# Mutating a minibinder against an Escherichia coli DNA-binding transcriptional regulator

Target sequence, possibly one domain of the regulator: MSRSQNLRHNVINQVIEDMARGNIPSPLPSQSGLAEMYNISRTTVRHILQHLSACGVLTLVGKNYVIARKPEQNDGFDCITAR

Starting minibinder sequence: SDVATVGLRREGDRVSMRLRLRRANGRVVERSAENKSIPEIRRILIDFFIENGAPRIARKLRVAMRENFNSMPDALKPVLRSLIEGLGEQFVNQ

The predicted pose of the binder on its target:
Amino acid sequence: MSRSQNLRHNVINQVIEDMARGNIPSPLPSQSGLAEMYNISRTTVRHILQHLSACGVLTLVGKNYVIARKPEQNDGFDCITAR
Amino acid sequence: SDVATVGLRREGDRVSMRLRLRRANGRVVERSAENKSIPEIRRILIDFFIENGAPRIARKLRVAMRENFNSMPDALKPVLRSLIEGLGEQFVNQ
């Protein structure tokens, strides 16, 4: 596994932990600000934000992401549900 | 009516998986796997549905995986392909 890929996977867990501890403001910083904070690409930030929005942790209010609920352990996973 | 959820996370060549099955009677069964190969994840998924006697919801999960395939991260597509194949072989193509 490449070092870059390891950093991206570890970063989503770090972001989730930081949100849970209250270490990230709501509304969230810009995508560029988050990229700088975590030393990752803007593309990686976009994927993290889209994932957390899809699972309900983040929501758009206007043009800003806000924390809609406390993240949980499984929020770092891409989920598929069947009924 | 059963409800099944599979969560996937890939870290290089290793895959972690979270499984949750809520049976019609409200009983919940869960299974977690960390840092496994794709063949191992496929076996764990199949065994989970065999052990719980839940082939119908396993078939529905296969359909949901196919429906969501293109929206999943590219890194997970080989994992999904293997899971779709495994569920088909075990629960559809008997």
């Amino acid at each position: 596994m490449s070092r870059s890929q390891n950093l991206r996977h570890n970063v989503i867990n770090q972001v989730i932990e930081d949100m849970a501890r209250g270490n990230i403001p709501s509304p969230l910083p810009s995508q560029s600000g988050l990229a700088e904070m975590y030393n990752i690409s803007r593309t990686t930030v976009r994927h993290i934000l889209q994932h957390l929005s899809a699972c309900g942790v983040l929501t758009l209010v206007g043009k800003n992401y806000v924390i809609a609920r406390k993240p949980e352990q499984n929020d770092g996973f891409d989920c598929i549900t069947a009924r | 009516s059963d409800v099944a959820t599979v969560g996937l996370r890939r870290e290089g060549d290793r895959v972690s998986m979270r499984l949750r099955l809520r049976r019609a009677n409200g009983r919940v069964v869960e299974r977690s796997a960390e840092n496994k190969s794709i063949p191992e994840i496929r076996r764990i998924l199949i065994d989970f549905f065999i052990e719980n006697g839940a082939p119908r919801i396993a078939r529905k999960l296969r359909v949901a995986m196919r429906e969501n395939f293109n929206s999943m991260p590219d890194a997970l597509k080989p994992v999904l392909r293997s899971l779709i194949e495994g569920l088909g072989e075990q629960f559809v193509n008997q």

The binder's first strand paired with the target strand running from D78 to A82. Its second helix lay against target I80, A82 and R83, while binder R9, S16 and R18 gathered around target F77. All structures and outcomes here were predicted by computation, and no binding was measured.

Each design added mutations to the running best, initially the starting sequence. Mutated positions always belong to the binder.

## Design 1: V to T at position 6, E to D at 11, R to T at 18, L to M at 61

The modelled interface deteriorated sharply, leaving no reliable placement for the binder. Binder R18 had hydrogen-bonded to target N74 and rested on F77, a reach threonine probably could not match. The other mutations may have contributed too.

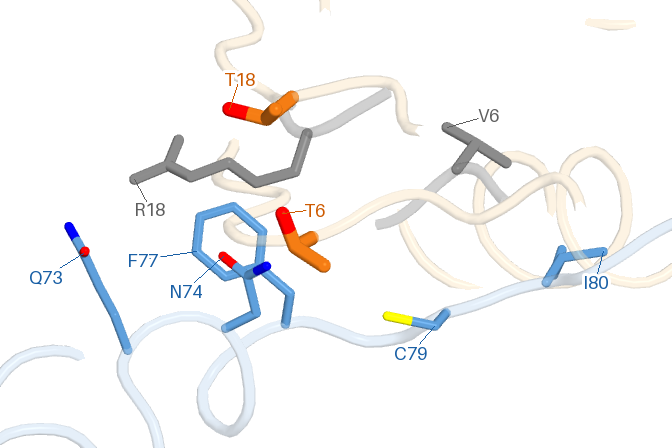
V to T at position 6 and R to T at 18, overlaid on the earlier pose near target N74, F77 and I80, with old side chains gray, new ones orange and target residues blue. In every panel, a dashed line is a polar contact in that particular model; the text goes by what most predictions agree on, which may be fewer bonds.

## Design 2: A to I at position 4, V to I at 6, N to K at 68

The modelled interface was essentially unchanged, and the starting sequence stayed. The isoleucines kept their backbone hydrogen bonds and added packing against target A82 and I80, respectively. Binder I57 lost contact with target A82, perhaps offsetting the gain.

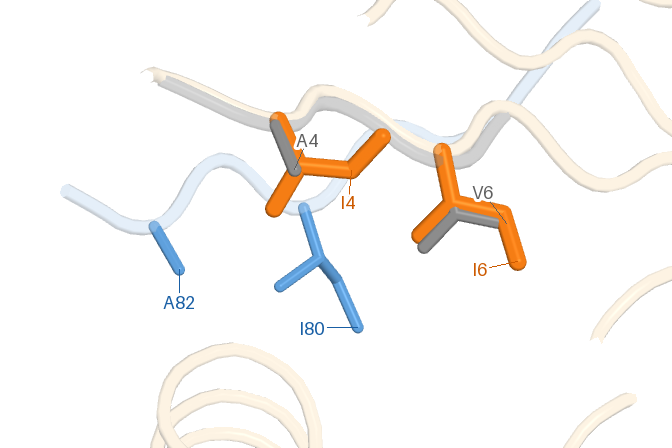
A to I at position 4 and V to I at 6 beside target I80 and A82, with the old binder overlaid on the new pose.

## Design 3: R to N at position 9, P to A at 39, N to K at 68

This was a better predicted binder and became the running best. Binder N9, like the arginine, hydrogen-bonded to target N13 and touched F77. Binder K68 preserved packing on target I80, and position 39 made no lasting contact. These largely unchanged contacts did not explain the gain.

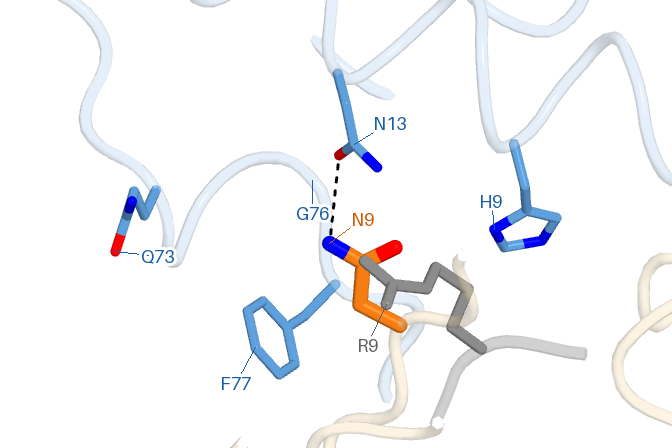
R to N at position 9 near target H9, N13, G76 and F77.

## Design 4: L to K at position 8, K to I at 68, A to S at 75

The result was a much poorer predicted binder, with no dependable pose. Binder L8 had paired with target D78 through its backbone. Lysine can form the same bond, so any harm there probably came from replacing a nonpolar side chain with a charged one. Binder K68, which had rested on target I80, was also gone.

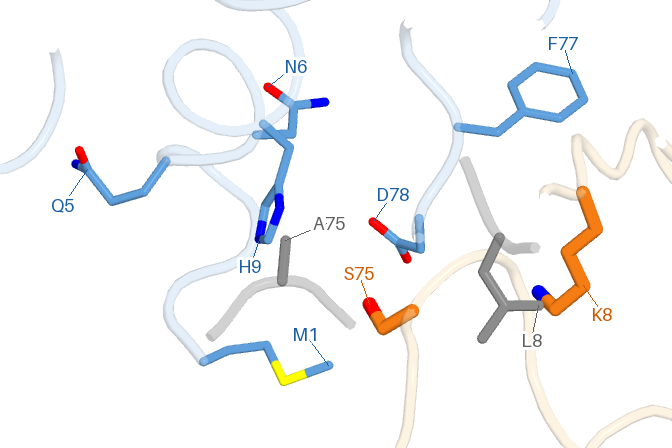
L to K at position 8 and A to S at 75 near target H9, F77 and D78.

## Design 5: L to K at position 8, K to E at 60, L to M at 61, A to V at 64

The modelled interface again deteriorated severely, and the pose was uncertain. The recurrence of lysine at binder position 8 made it a suspect. However, the other mutations all altered the helix face near target A82, where binder L61 had packed.

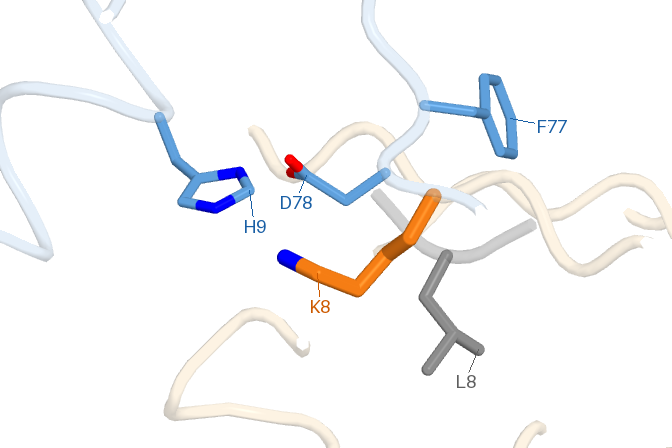
L to K at position 8, overlaid on the earlier pose near target H9, F77 and D78.

## Design 6: I to T at position 57, D to E at 74, L to F at 76

These mutations gave a poorer predicted binder. The smaller, polar threonine lost the contacts binder I57 had made with target A82 and R83. Binder L76 had nestled against target H9 and D78, whereas phenylalanine only grazed D78, suggesting that its rigid ring fitted less well.

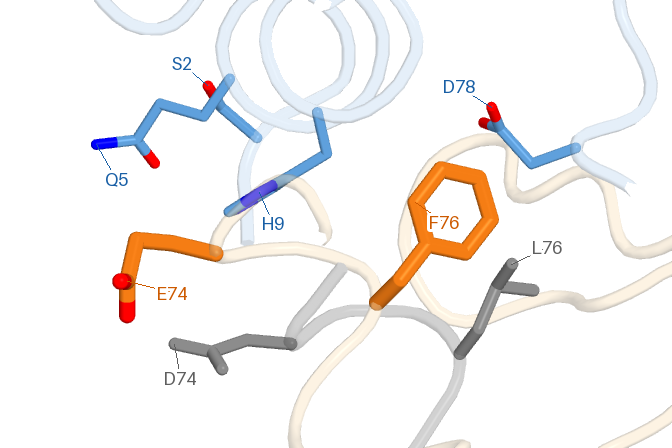
L to F at position 76 and D to E at 74 near target Q5, H9 and D78.

## Design 7: V to I at position 6, I to L at 46, I to K at 50, D to E at 74

The modelled interface held level, and design 3 remained the running best. Binder I6 gained packing on target I80 while binder M65 lost it, apparently trading one nonpolar contact for another. The other new residues made no persistent target contact.

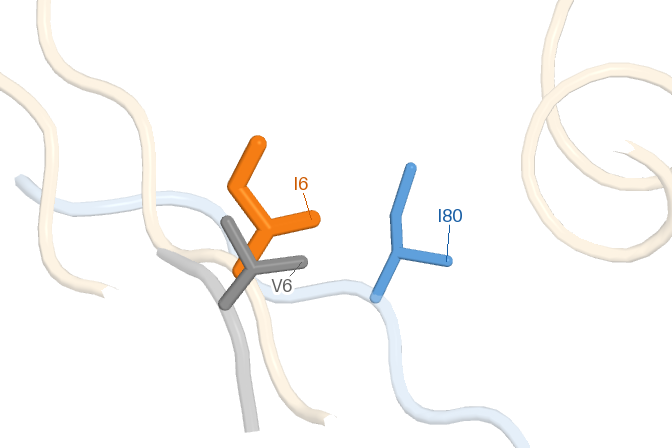
V to I at position 6 beside target I80.

## Design 8: L to V at position 8

This single mutation improved the modelled interface and was carried forward. Valine kept the backbone bond to target D78. Nearby, binder N9 gained a hydrogen bond to target N10, and the backbone of binder R10 bonded to target N13. Valine is branched next to the backbone and favors strands, so it may have helped align its neighbors.

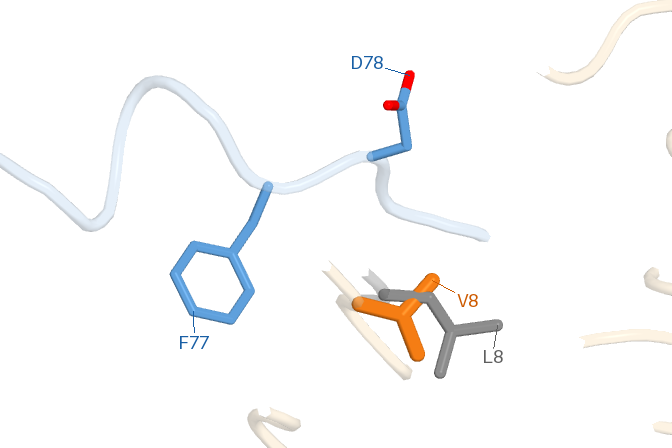
L to V at position 8 beside target F77 and D78.

## Design 9: N to S at position 25, P to A at 55, P to F at 73

The modelled interface deteriorated. Binder P73 had touched target D78, and phenylalanine instead reached target I12, H47, I48 and H51. Meanwhile, hydrogen bonds from binder E11 to target N13 and binder G12 to target R8 disappeared, possibly outweighing the new packing. Positions 25 and 55 stayed clear of the target.

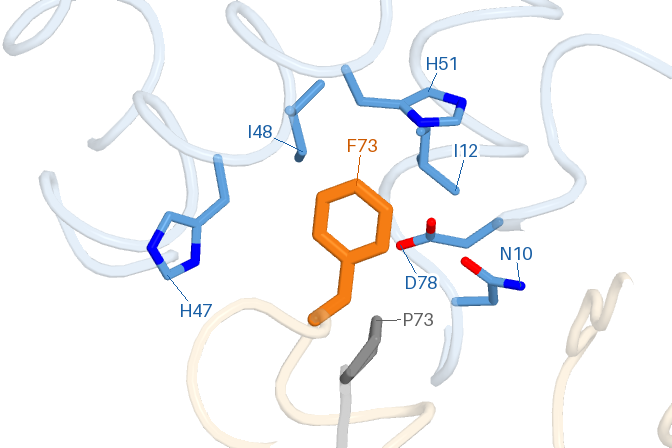
P to F at position 73 among target I12, H47, I48, H51 and D78.

## Design 10: V to I at position 6, V to L at 8, E to D at 11, A to E at 75

This combination was a poorer predicted binder. Restoring leucine reversed design 8, and the bond from binder R10 to target N13 vanished. The shorter binder D11 bonded to target N6 instead of N13, while position 75 moved from target N10 to H9. Together, these shifts suggested a poorer fit at this end of the site.

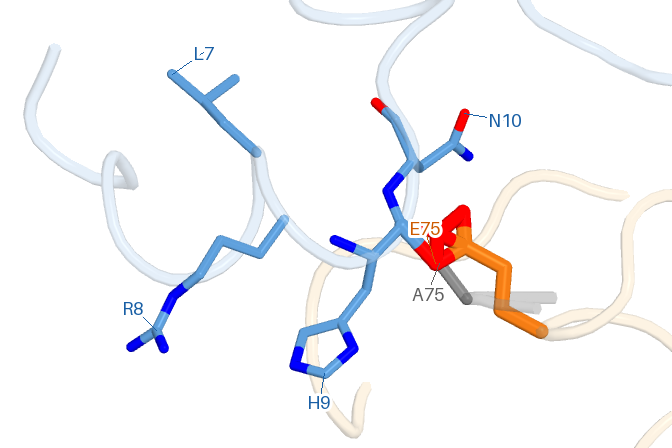
A to E at position 75 near target R8, H9 and N10.

## Design 11: A to K at position 4, A to G at 64, A to F at 75, L to F at 76

The modelled interface deteriorated greatly, with no convincing pose. Binder A75 and L76 had sat against target N10 and D78, where two aromatic rings may have been too bulky. Glycine could also have loosened the binder's second helix.

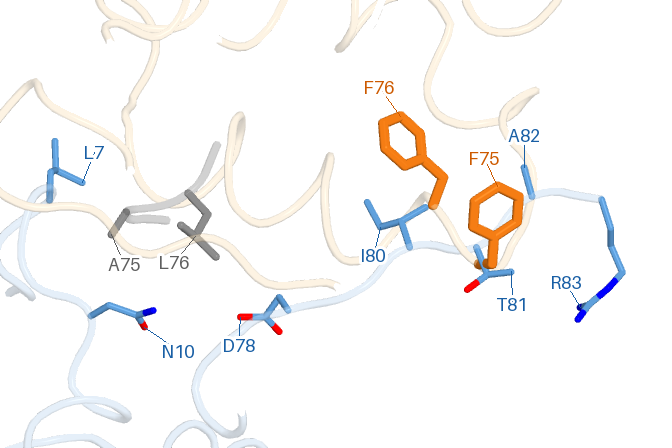
A to F at position 75 and L to F at 76, overlaid on the earlier pose near target N10 and D78.

## Design 12: V to S at position 8, I to L at 57, M to R at 72, D to P at 74

A far poorer predicted binder resulted, and it could not be placed reliably. Binder V8 and M72 had both met target D78, and both became polar. Serine's showing, like lysine's, was consistent with a nonpolar preference at position 8, though neither was tested alone.

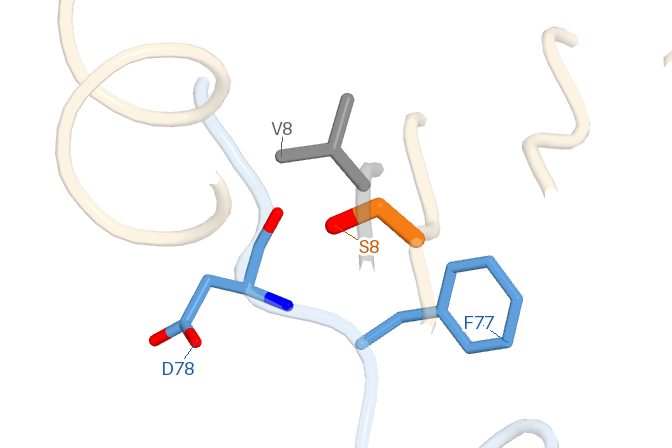
V to S at position 8, overlaid on the earlier pose beside target F77 and D78.

## Design 13: V to R at position 3, V to I at 6, R to E at 10, A to D at 64

The modelled interface deteriorated drastically, leaving the pose unresolved. Binder R10 had lain near the like charge of target R8, so glutamate looked complementary. However, the same design put arginine where binder V3 had touched target R83, and aspartate near the nonpolar target I80. Either could have masked a benefit.

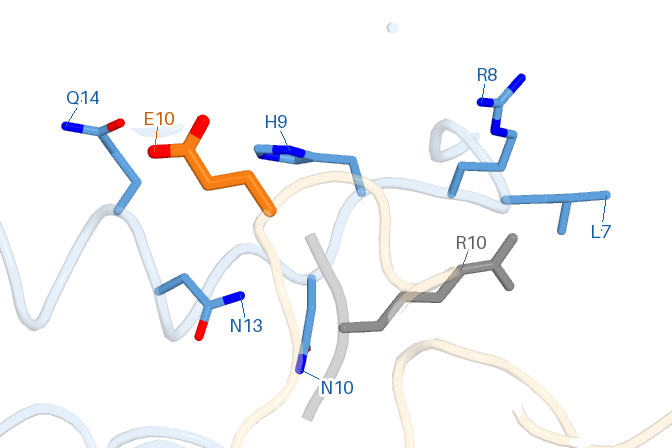
R to E at position 10, overlaid on the earlier pose near target R8 and N13.

## Design 14: R to A at position 62

The modelled interface was about the same, so design 8 remained the running best. Neither side chain held a target contact, suggesting that this helix position mattered little to recognition.

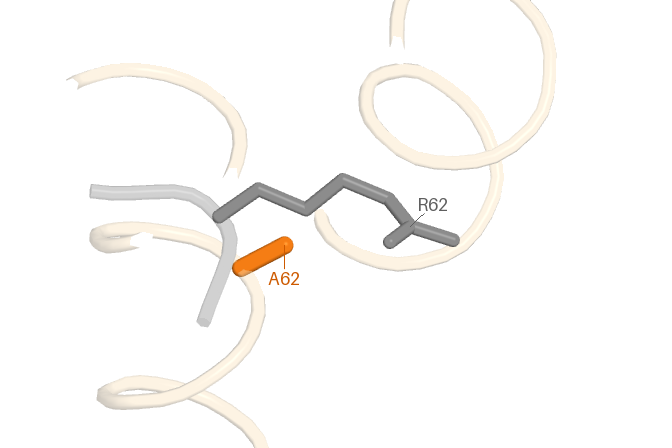
R to A at position 62, with no target residue close enough to be drawn.

## Design 15: D to F at position 13, K to F at 60, L to Y at 61, A to E at 75

This was a much poorer predicted binder, lacking a trustworthy pose. Phenylalanine could not maintain the salt bridge from binder D13 to target R8. Tyrosine may also have crowded target I80 and A82, where binder L61 had fitted.

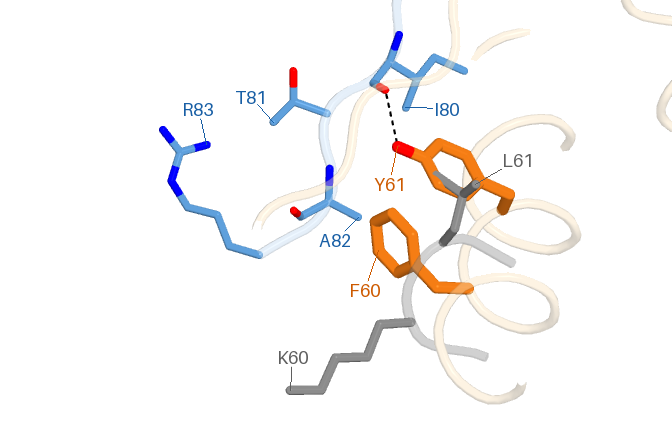
L to Y at position 61 and K to F at 60 near target I80, A82 and R83.

## Design 16: V to L at position 8, S to N at 16, K to R at 68, A to E at 75

The modelled interface deteriorated markedly. Binder N16 still touched target F77, and binder R68 added a bond to the backbone of target C79. Yet the hydrogen bonds gained in design 8 were lost, and position 75 again moved from target N10 to H9. Design 10 had shown a similar shift with the same L8 and E75, implicating one or both of these binder residues.

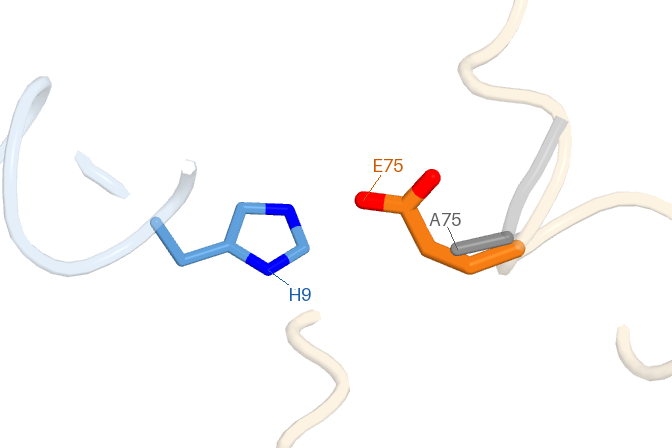
A to E at position 75 beside target H9, with the old binder overlaid on the new pose.

## Design 17: S to P at position 37, P to A at 55, R to A at 62, P to F at 73

The modelled interface improved greatly, making this the running best. Binder F73 settled against target I12, H47, I48 and H51, whose aliphatic chains and rings suit an aromatic partner. Unlike in design 9, it also touched target N10 and D78 and made a backbone hydrogen bond to D78, while binder E11 and G12 kept their bonds.

The other mutated positions held no target contacts. Since design 9 shared F73 and A55, the difference lay with positions 25, 37 or 62, perhaps through effects on the binder's shape.

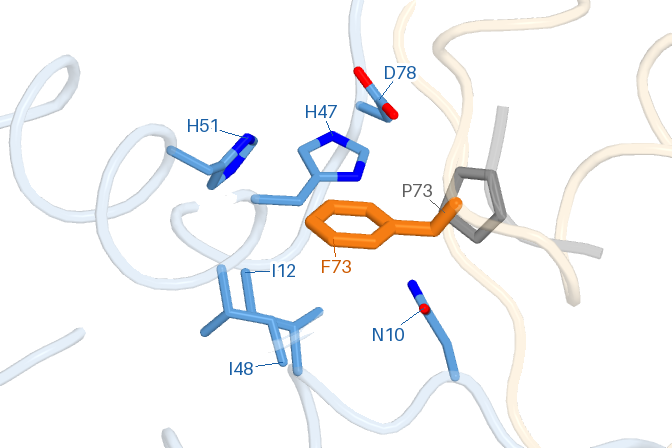
P to F at position 73 among target N10, I12, H47, I48, H51 and D78.

## Design 18: R to M at position 10, D to E at 13, F to Y at 73, A to Y at 75

These mutations produced a far poorer predicted binder. Binder Y73 bonded to the backbone of target H47 but lost target I12, I48 and H51, as though its hydroxyl kept the ring from seating. Binder M10 and E13 gave up their predecessors' contacts with target R8, including the salt bridge. Binder Y75 lay on target R8 and H9 instead of N10.

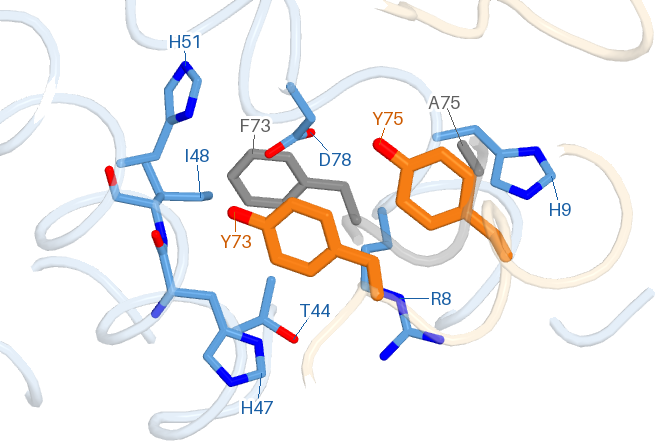
F to Y at position 73 and A to Y at 75 near target R8, H9, H47, I48 and H51.

## The final design

Design 17, which also carried the mutations of designs 3 and 8, was the best overall. It was a far better predicted binder than the start, with a confidently modelled interface.

Final sequence: SDVATVGVNREGDRVSMRLRLRRANGRVVERSAENKPIAEIRRILIDFFIENGAARIARKLAVAMREKFNSMFDALKPVLRSLIEGLGEQFVNQ

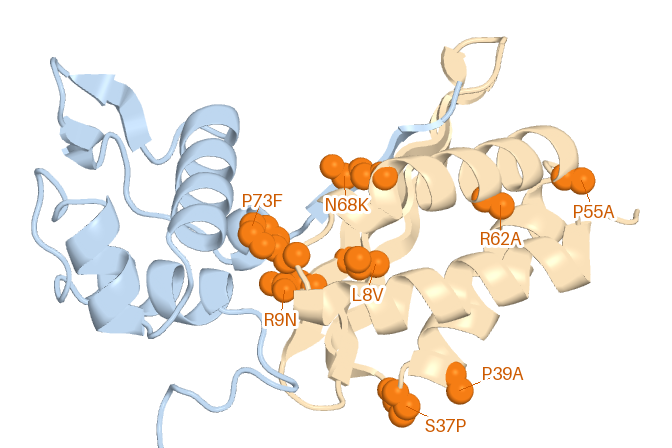
The final complex, with the target pale blue, the binder pale orange and side chains that differ from the start as orange spheres.

## What this target wants from a binder

The predictions favored a strand whose backbone paired through binder positions 4, 6 and 8 with target A82, I80 and D78. Valine was preferred over leucine at position 8, the only gain traced to a single mutation. Polar binder residues extended the interface, with N9 and E11 bonding to target N13, R18 to target N74, and D13 and K68 forming salt bridges with target R8 and D78, respectively.

The favored nonpolar surface comprised binder I57, L61, M65, M72 and L76 along the target strand. Phenylalanine at position 73 covered target I12, H47, I48 and H51, but accompanied a gain only when the neighboring hydrogen bonds survived.

The predictions argued against polar residues at binder position 8, tyrosine at 73, phenylalanine at 76, and replacing L61, A64 or A75, although each warning came from combined mutations. Extra packing from isoleucine at position 6 brought no evident predicted benefit. The models favored adding contacts while preserving those already in place.